The starting design is a nanobody that sits against a mostly helical surface of prebacteriocin from Lactobacillaceae.

Target sequence: MNKSQTAVFNDIDKAYQDDEIQAIPELRDMLLGYAKQLNNNGNDDVIVAKVRSDISKYAILHQYQVPKALHDLYHDLDHKTYYGNTNVVPFIIN

Starting nanobody: EVQLVESGGGLVQAGGSLRLSCVASGIDFSQTAMAWYRQPPGNERDWVATIGRSIALGADSVKGRFTVSRDNAKNTLYLQMNSLEPEDTATYYCWDQDADIWGQGTLVTVSS

Here is the predicted structure of the unmutated complex.
Amino acid sequence: MNKSQTAVFNDIDKAYQDDEIQAIPELRDMLLGYAKQLNNNGNDDVIVAKVRSDISKYAILHQYQVPKALHDLYHDLDHKTYYGNTNVVPFIIN
Amino acid sequence: EVQLVESGGGLVQAGGSLRLSCVASGIDFSQTAMAWYRQPPGNERDWVATIGRSIALGADSVKGRFTVSRDNAKNTLYLQMNSLEPEDTATYYCWDQDADIWGQGTLVTVSS
């Protein structure tokens, strides 16, 4: 794992620690799965795009009622995609 | 100022065990991802293991033999190395993700 992958891991791990996310198996298992992909040489830019996409899908399905830690993760990962690796349209998460 | 100091390296026979320590100062240790890297003689620095707040990750080459852990009360990162092989011979470094700093390293030599 390189330094940029570790920065993405740190953001995912911070959200994973959140009690509200831990109480939602879908979110807990999603975040752990992406951490394991980073462990297996997953491309960090691809993982950032997938995580943000999955957060967006979750938010839409739940009428934008999402844990604050998930909202924070979405925005924290925005800074990891500065070099054009995401095609996800930004949206507002409450 | 943030500082990282590794210790616990030395000479060990193949099949042996060592525990490395990395003591951090000048940071909130509980809120940072920490990692172990190693640099074999004449080679590039390779990733060994990373630990966040609750998730631990490790390279396939050390999986099942090395365990990364942390003691936040002591500001200390650990690497328990079991079933050591000559290929594990390297200088081992700890790294703090938030500060982007390295320790000075501790040498591990595994004799056949």

Numbering is sequential along each chain and follows no antibody scheme. In the binder's CDR2, I55 lies against target F9, D13, Y16, L32 and A35, while the backbone of residues 53 to 55 hydrogen-bonds to target D13. CDR3 meets target K3, T6 and N10, and the binder's framework residues Y37 and W47 reach target M1. All structures here, and every rise, fall or lack of change in affinity, are estimated by computation rather than measured. Each design is built on the best so far, the incumbent, and compared with it.

The first design combines T50->S and R53->Y in CDR2 with D98->P in CDR3. T50 rests on target M1 and F9, and D98 grazes target N10. R53 forms a salt bridge with target D13, hydrogen-bonds to N10 and touches K14 and Q17. Predicted affinity decreases sharply, and the binder cannot be placed reliably. Losing the arginine's polar contacts may contribute, but the replacements are not separated.

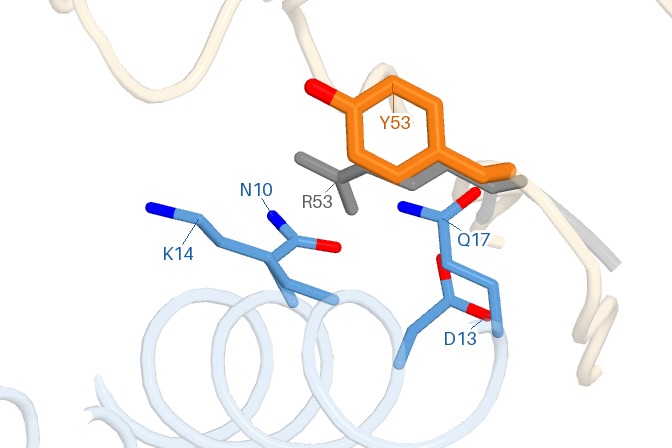
R53->Y near target N10, D13, K14 and Q17, with the old side chain gray, the new one orange and target residues blue. Dashes in these pictures mark polar contacts in a single prediction; some don't hold up in repeat predictions, and the text doesn't count them.

Next come T32->G in CDR1 and R53->S and L57->F in CDR2. T32 skims target N10, R53 pairs with target D13, and L57 lies on target M1, F9 and N39. The result is a large decrease in predicted affinity, with no dependable pose to show which replacement is responsible.

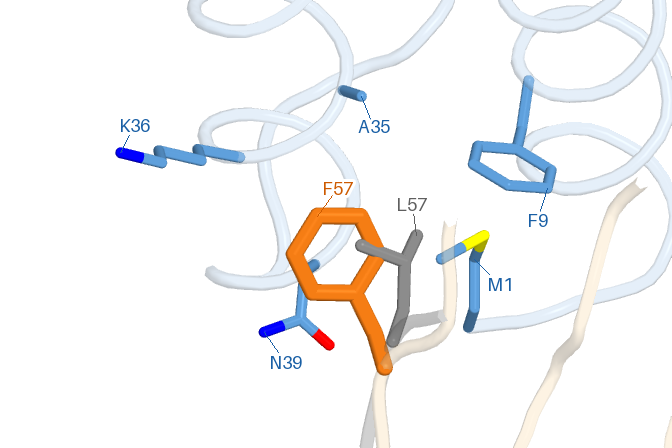
L57->F with target M1, F9, A35, K36 and N39.

A33->L in CDR1 is tried with R53->P and L57->V. A33 touches target F9 and N10, while R53 and L57 have the contacts just described. Predicted affinity decreases. In a shifted pose, L33 meets target T6 and F9, P53 rests on target D13, and V57 on target A35 and K36. The lost salt bridge and lost framework contacts with target M1 are plausible costs.

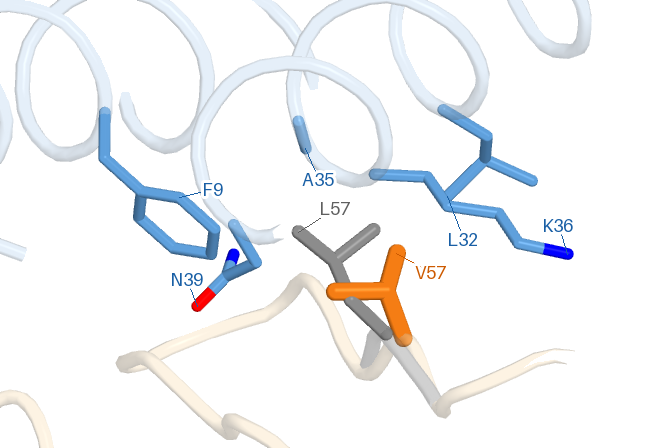
L57->V with target F9, L32, A35, K36 and N39, the old binder laid onto the new pose.

D100->Q replaces the CDR3 aspartate that forms a salt bridge with target K3. Predicted affinity increases, and this design becomes the incumbent. Q100 hydrogen-bonds to the backbone of target M1 and lies along N2 and K3. The pose shifts, so that binder W47 and T50 leave target M1 and hydrogen-bond to target N39. The longer, neutral amide may suit the target's N-terminus and allow a better seating overall.

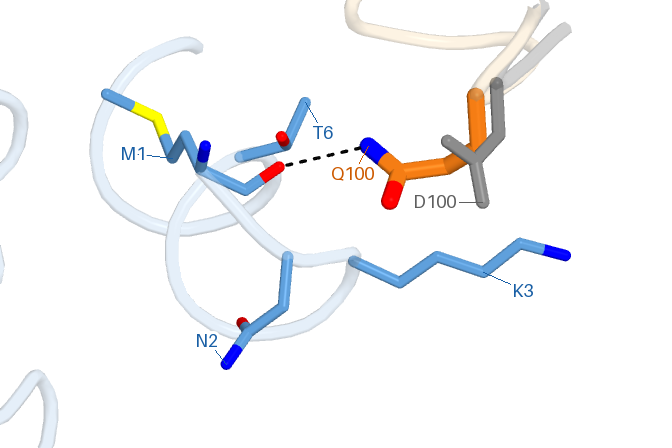
D100->Q with target M1, N2, K3 and T6, the old binder laid onto the new pose.

G52->L adds a side chain to a CDR2 position that only brushes target F9 and D13. Predicted affinity decreases steeply, and no reliable pose emerges. There is probably too little room for leucine, or the loop may need glycine's backbone freedom.

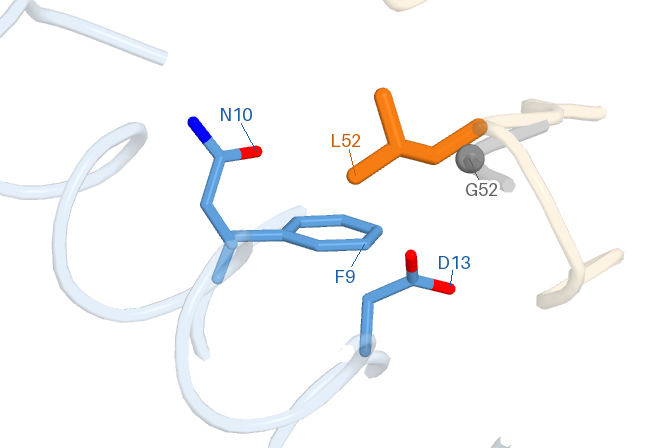
G52->L with target F9, N10 and D13.

Another design joins S54->H in CDR2 to Q97->S and D98->N in CDR3. In the incumbent, S54 hydrogen-bonds to target D13 and touches Q17. Q97 touches target M1 and bonds through its backbone to T6, and D98 bonds to target N10. An increase in predicted affinity follows, and all three replacements are carried forward. H54 keeps the backbone bond to target D13 and adds a hydrogen bond to Q17. S97 holds target T6, while N98 only grazes T6 and N10. Histidine's reach to Q17 is an attractive explanation, though its share is not isolated.

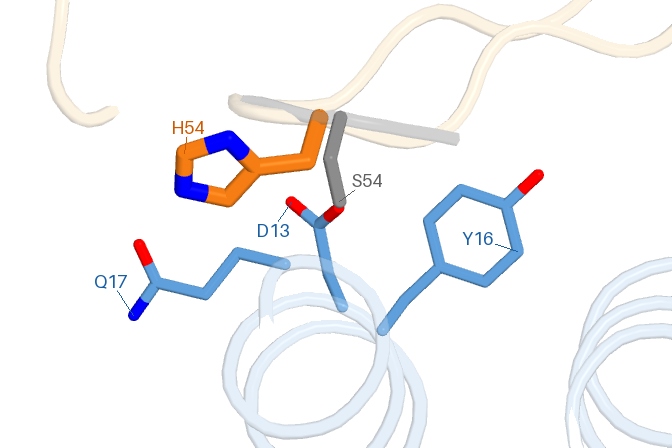
S54->H with target D13, Y16 and Q17.

T50->S, L57->F and G58->S all fall in CDR2. T50 touches target F9 and hydrogen-bonds to N39, L57 now rests on target A35 and K36, and G58 skims K36. Together they decrease predicted affinity. S50 keeps the N39 bond but leaves F9, F57 spreads onto target F9, L32 and N39, and S58 makes no lasting contact. Binder Y37 and W47 lose contacts, so the ring may fit at the framework's expense.

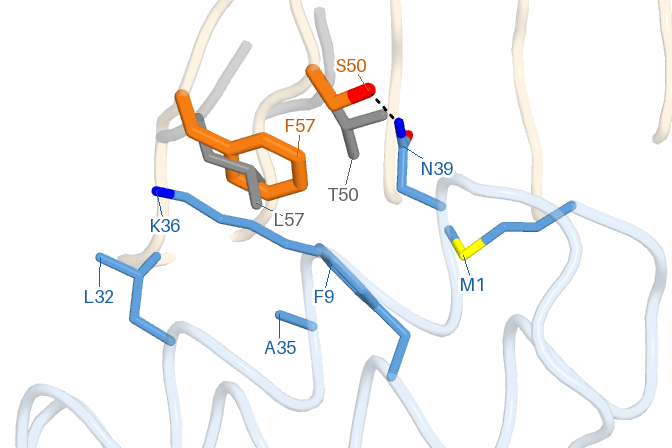
L57->F and T50->S with target M1, F9, L32, A35, K36 and N39.

L57->V alone shortens the side chain lying on target A35 and K36. Predicted affinity is essentially unchanged, and the incumbent keeps leucine. Valine touches the same residues, suggesting that a smaller aliphatic group is enough here.

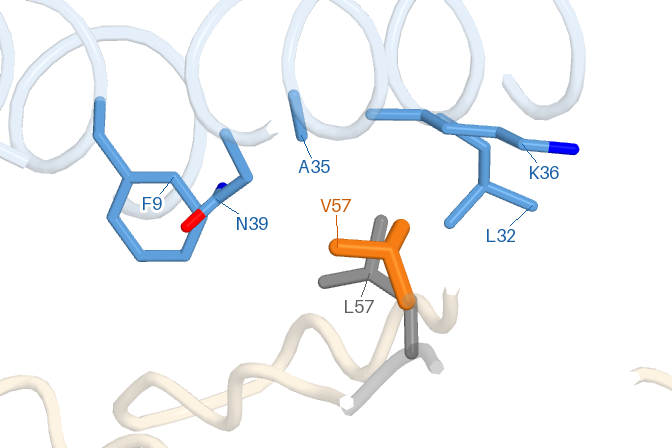
L57->V with target F9, L32, A35, K36 and N39.

The next design carries A33->L, G52->S and H54->S. A33 touches target F9, G52 lies just beside target F9 and D13, and H54 bonds to target D13 and Q17. Predicted affinity decreases. L33 reaches target M1, and both serines hydrogen-bond to target D13, but the Q17 bond disappears. Binder I55 also loses its backbone bond to D13 and its packing against target I12 and A35. Added bulk at 33 or 52 may lift it from its seat.

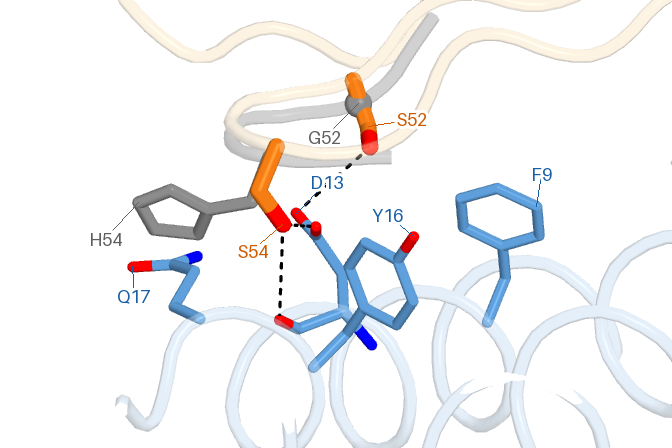
H54->S and G52->S with target F9, D13, Y16 and Q17.

R53->P is now tried alone. In this incumbent, R53 holds target D13 only through a backbone hydrogen bond. Predicted affinity stays about level, and arginine is retained. Proline gives up that bond but rests against D13, and binder H54 gains a hydrogen bond to the same aspartate, which may compensate.

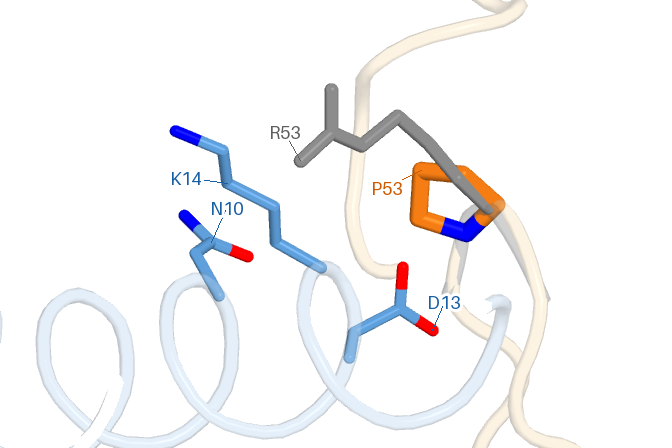
R53->P with target N10, D13 and K14.

G58->S puts a small polar side chain where glycine lightly touches target K36. There is no appreciable change in predicted affinity, so the incumbent stands. Serine makes the same marginal contact, as might be expected at the edge of an interface.

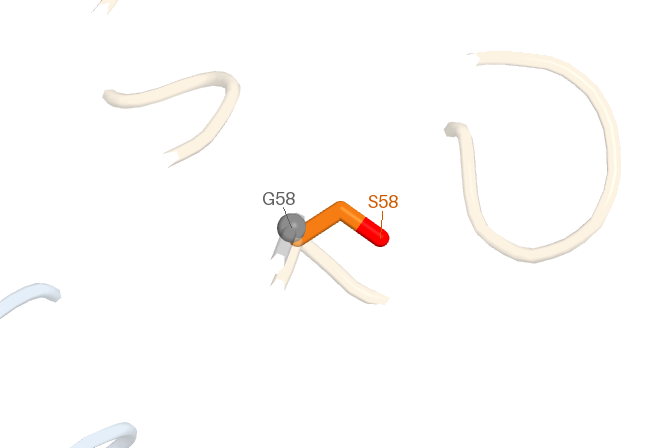
G58->S, with no target residue close enough to be drawn.

M34->L in CDR1 accompanies R53->P and H54->S. M34 has no persistent target contact, R53 and H54 bond through their backbones to target D13, and H54 also bonds to target Q17. This combination decreases predicted affinity. L34 stays off the target, P53 rests on D13, and S54 bonds to D13 but no longer to Q17. Binder Y37 and W47 lose their hydrogen bonds too. Since proline alone is tolerated, suspicion falls on the other replacements or on the combination.

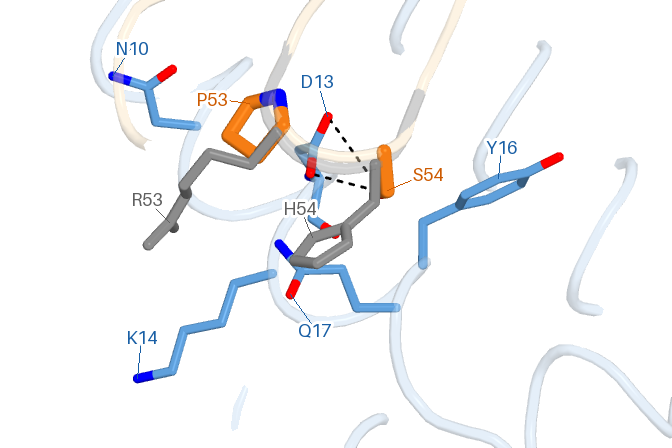
H54->S and R53->P with target N10, D13, K14, Y16 and Q17.

I55->R replaces the isoleucine that sits among target F9, I12, D13, Y16, L32 and A35. Predicted affinity decreases greatly. The binder adopts a different pose, in which R55 only brushes target N41, V46 and I47. The largely nonpolar patch probably cannot accommodate a long, charged side chain.

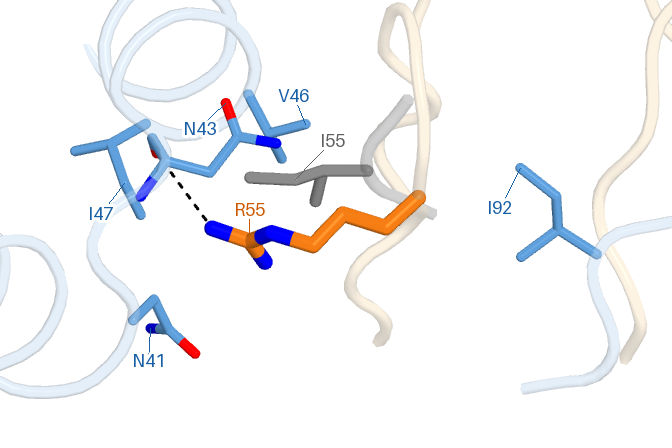
I55->R with target N41, N43, V46, I47 and I92, the old binder laid onto the new pose.

R53->G, H54->Y and N98->A are made together. R53 and H54 bond to target D13, H54 also to target Q17, and N98 skims target T6 and N10. The outcome is a decrease in predicted affinity. G53 and Y54 keep the backbone bonds to D13, and A98 remains peripheral. Y54 lies against target Y16, Q17 and Q22 without the Q17 hydrogen bond, and binder Y37 and W47 lose their bonds to target M1 and N39. These polar losses may outweigh the added packing.

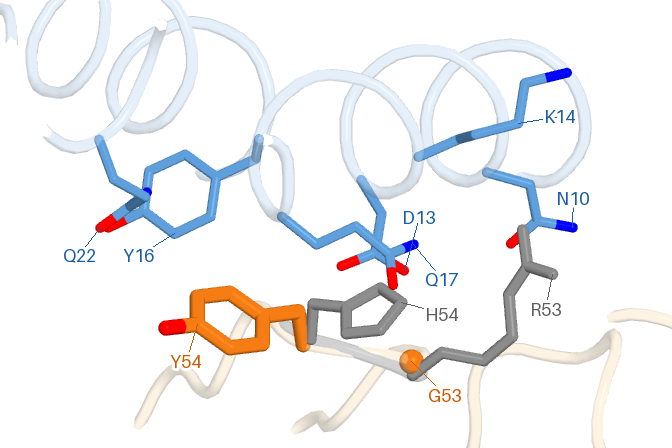
H54->Y and R53->G with target N10, D13, K14, Y16, Q17 and Q22.

L57->Y places an aromatic ring where leucine meets target A35 and K36. A large decrease in predicted affinity results. Tyrosine adds packing against target F9 and N39 and hydrogen-bonds to N39 and the A35 backbone, yet binder W47 loses its bond to N39 and its contact with target N40, and binder T50 stops packing against N39. The ring may displace its neighbours, although the contacts do not fully explain so large an effect.

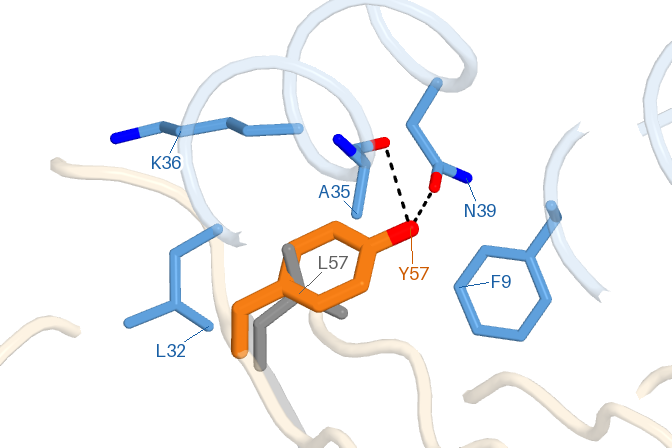
L57->Y with target F9, L32, A35, K36 and N39.

L57->I is combined with S97->T and N98->Y. L57 lies on target A35 and K36, S97 touches target T6 and bonds to it through the backbone, and N98 grazes target T6 and N10. Predicted affinity hardly moves, and none is adopted. I57 keeps leucine's contacts, T97 touches T6 without the bond, and Y98 just reaches target K3. The conservative replacements and the peripheral position of 98 probably account for the tolerance.

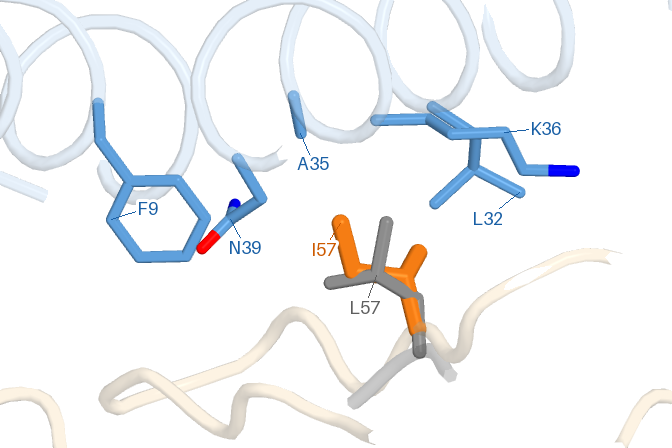
L57->I with target F9, L32, A35, K36 and N39.

A33->V, R53->H and W95->M span the three CDRs. A33 touches target F9, the R53 backbone bonds to target D13, and W95 skims target M1. Predicted affinity is about the same, leaving the incumbent in place. V33 adds contact with target T6, while H53 and M95 reproduce the old contacts, suggesting that neither original side chain at 53 or 95 is essential in this pose.

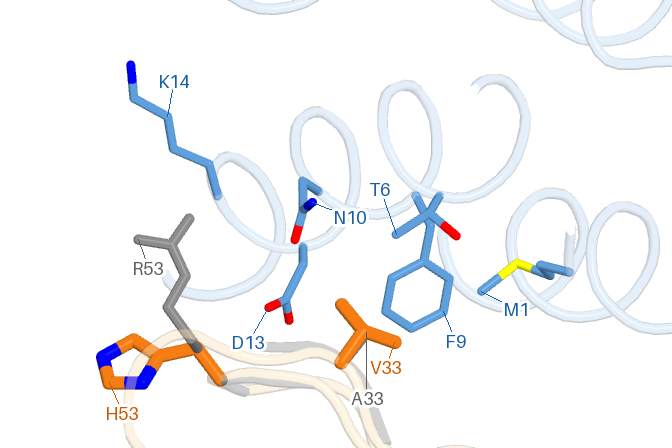
A33->V and R53->H with target M1, T6, F9, N10, D13 and K14.

I55->A leaves a methyl group where isoleucine contacts target F9, I12, D13, Y16, L32 and A35. Predicted affinity decreases sharply, and the binder has no trustworthy placement. Taken with the arginine result, this suggests that the patch needs a side chain both nonpolar and large enough to fill it.

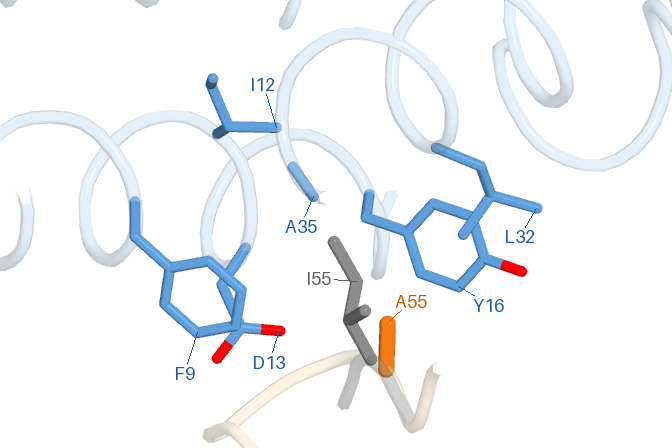
I55->A with target F9, I12, D13, Y16, L32 and A35, the variant laid onto the earlier design's pose.

T50->S, G52->D and L57->Y are combined in CDR2. T50 contacts target F9 and N39, G52 lies beside target F9 and D13, and L57 rests on target A35 and K36. Predicted affinity decreases by a wide margin, with no reliable pose. Tyrosine at 57 is already costly alone, and an aspartate beside target D13 may add crowding and charge repulsion.

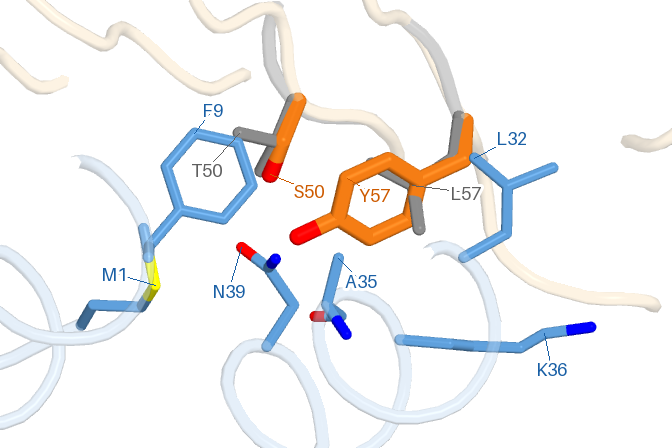
L57->Y and T50->S with target M1, F9, L32, A35, K36 and N39, the variant laid onto the earlier design's pose.

The best design overall carries S54->H, Q97->S, D98->N and D100->Q. Its predicted affinity is far above that of the start, and its interface is modelled with confidence.

Final sequence: EVQLVESGGGLVQAGGSLRLSCVASGIDFSQTAMAWYRQPPGNERDWVATIGRHIALGADSVKGRFTVSRDNAKNTLYLQMNSLEPEDTATYYCWDSNAQIWGQGTLVTVSS

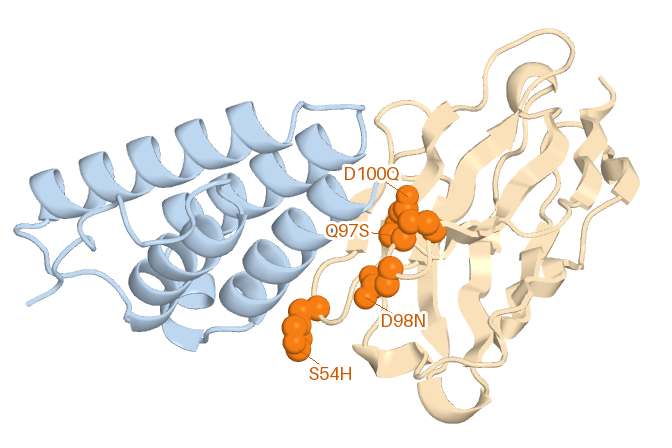
The whole final complex, with the target pale blue, the binder pale orange and the side chains that differ from the start as orange spheres.

The predictions favor a binder anchored by CDR2. Position 55 needs a substantial nonpolar side chain such as isoleucine for the patch formed by target F9, I12, Y16, L32 and A35, with the backbone of binder residues 53 to 55 presented to target D13. Glycine is preferred at 52, where every design with a side chain fares worse. Position 57 suits an aliphatic residue against target A35 and K36, leaving binder W47 and T50 free to bond to target N39. Framework D60 forms a salt bridge with target K36 nearby.

At the target's N-terminus, the predictions favor glutamine over aspartate at binder position 100, with both it and binder Y37 bonding to the backbone of target M1. Histidine at 54, bonded to target Q17, and a small polar residue at 97, against target T6, belong to the best design, though neither is tested alone. In that pose, binder positions 53, 58, 95 and 98 tolerate some variation. The replacements to avoid are arginine or alanine at 55, bulk at 52 and aromatic rings at 57, along with any that gain local contacts while loosening the framework's hold on target M1 and N39.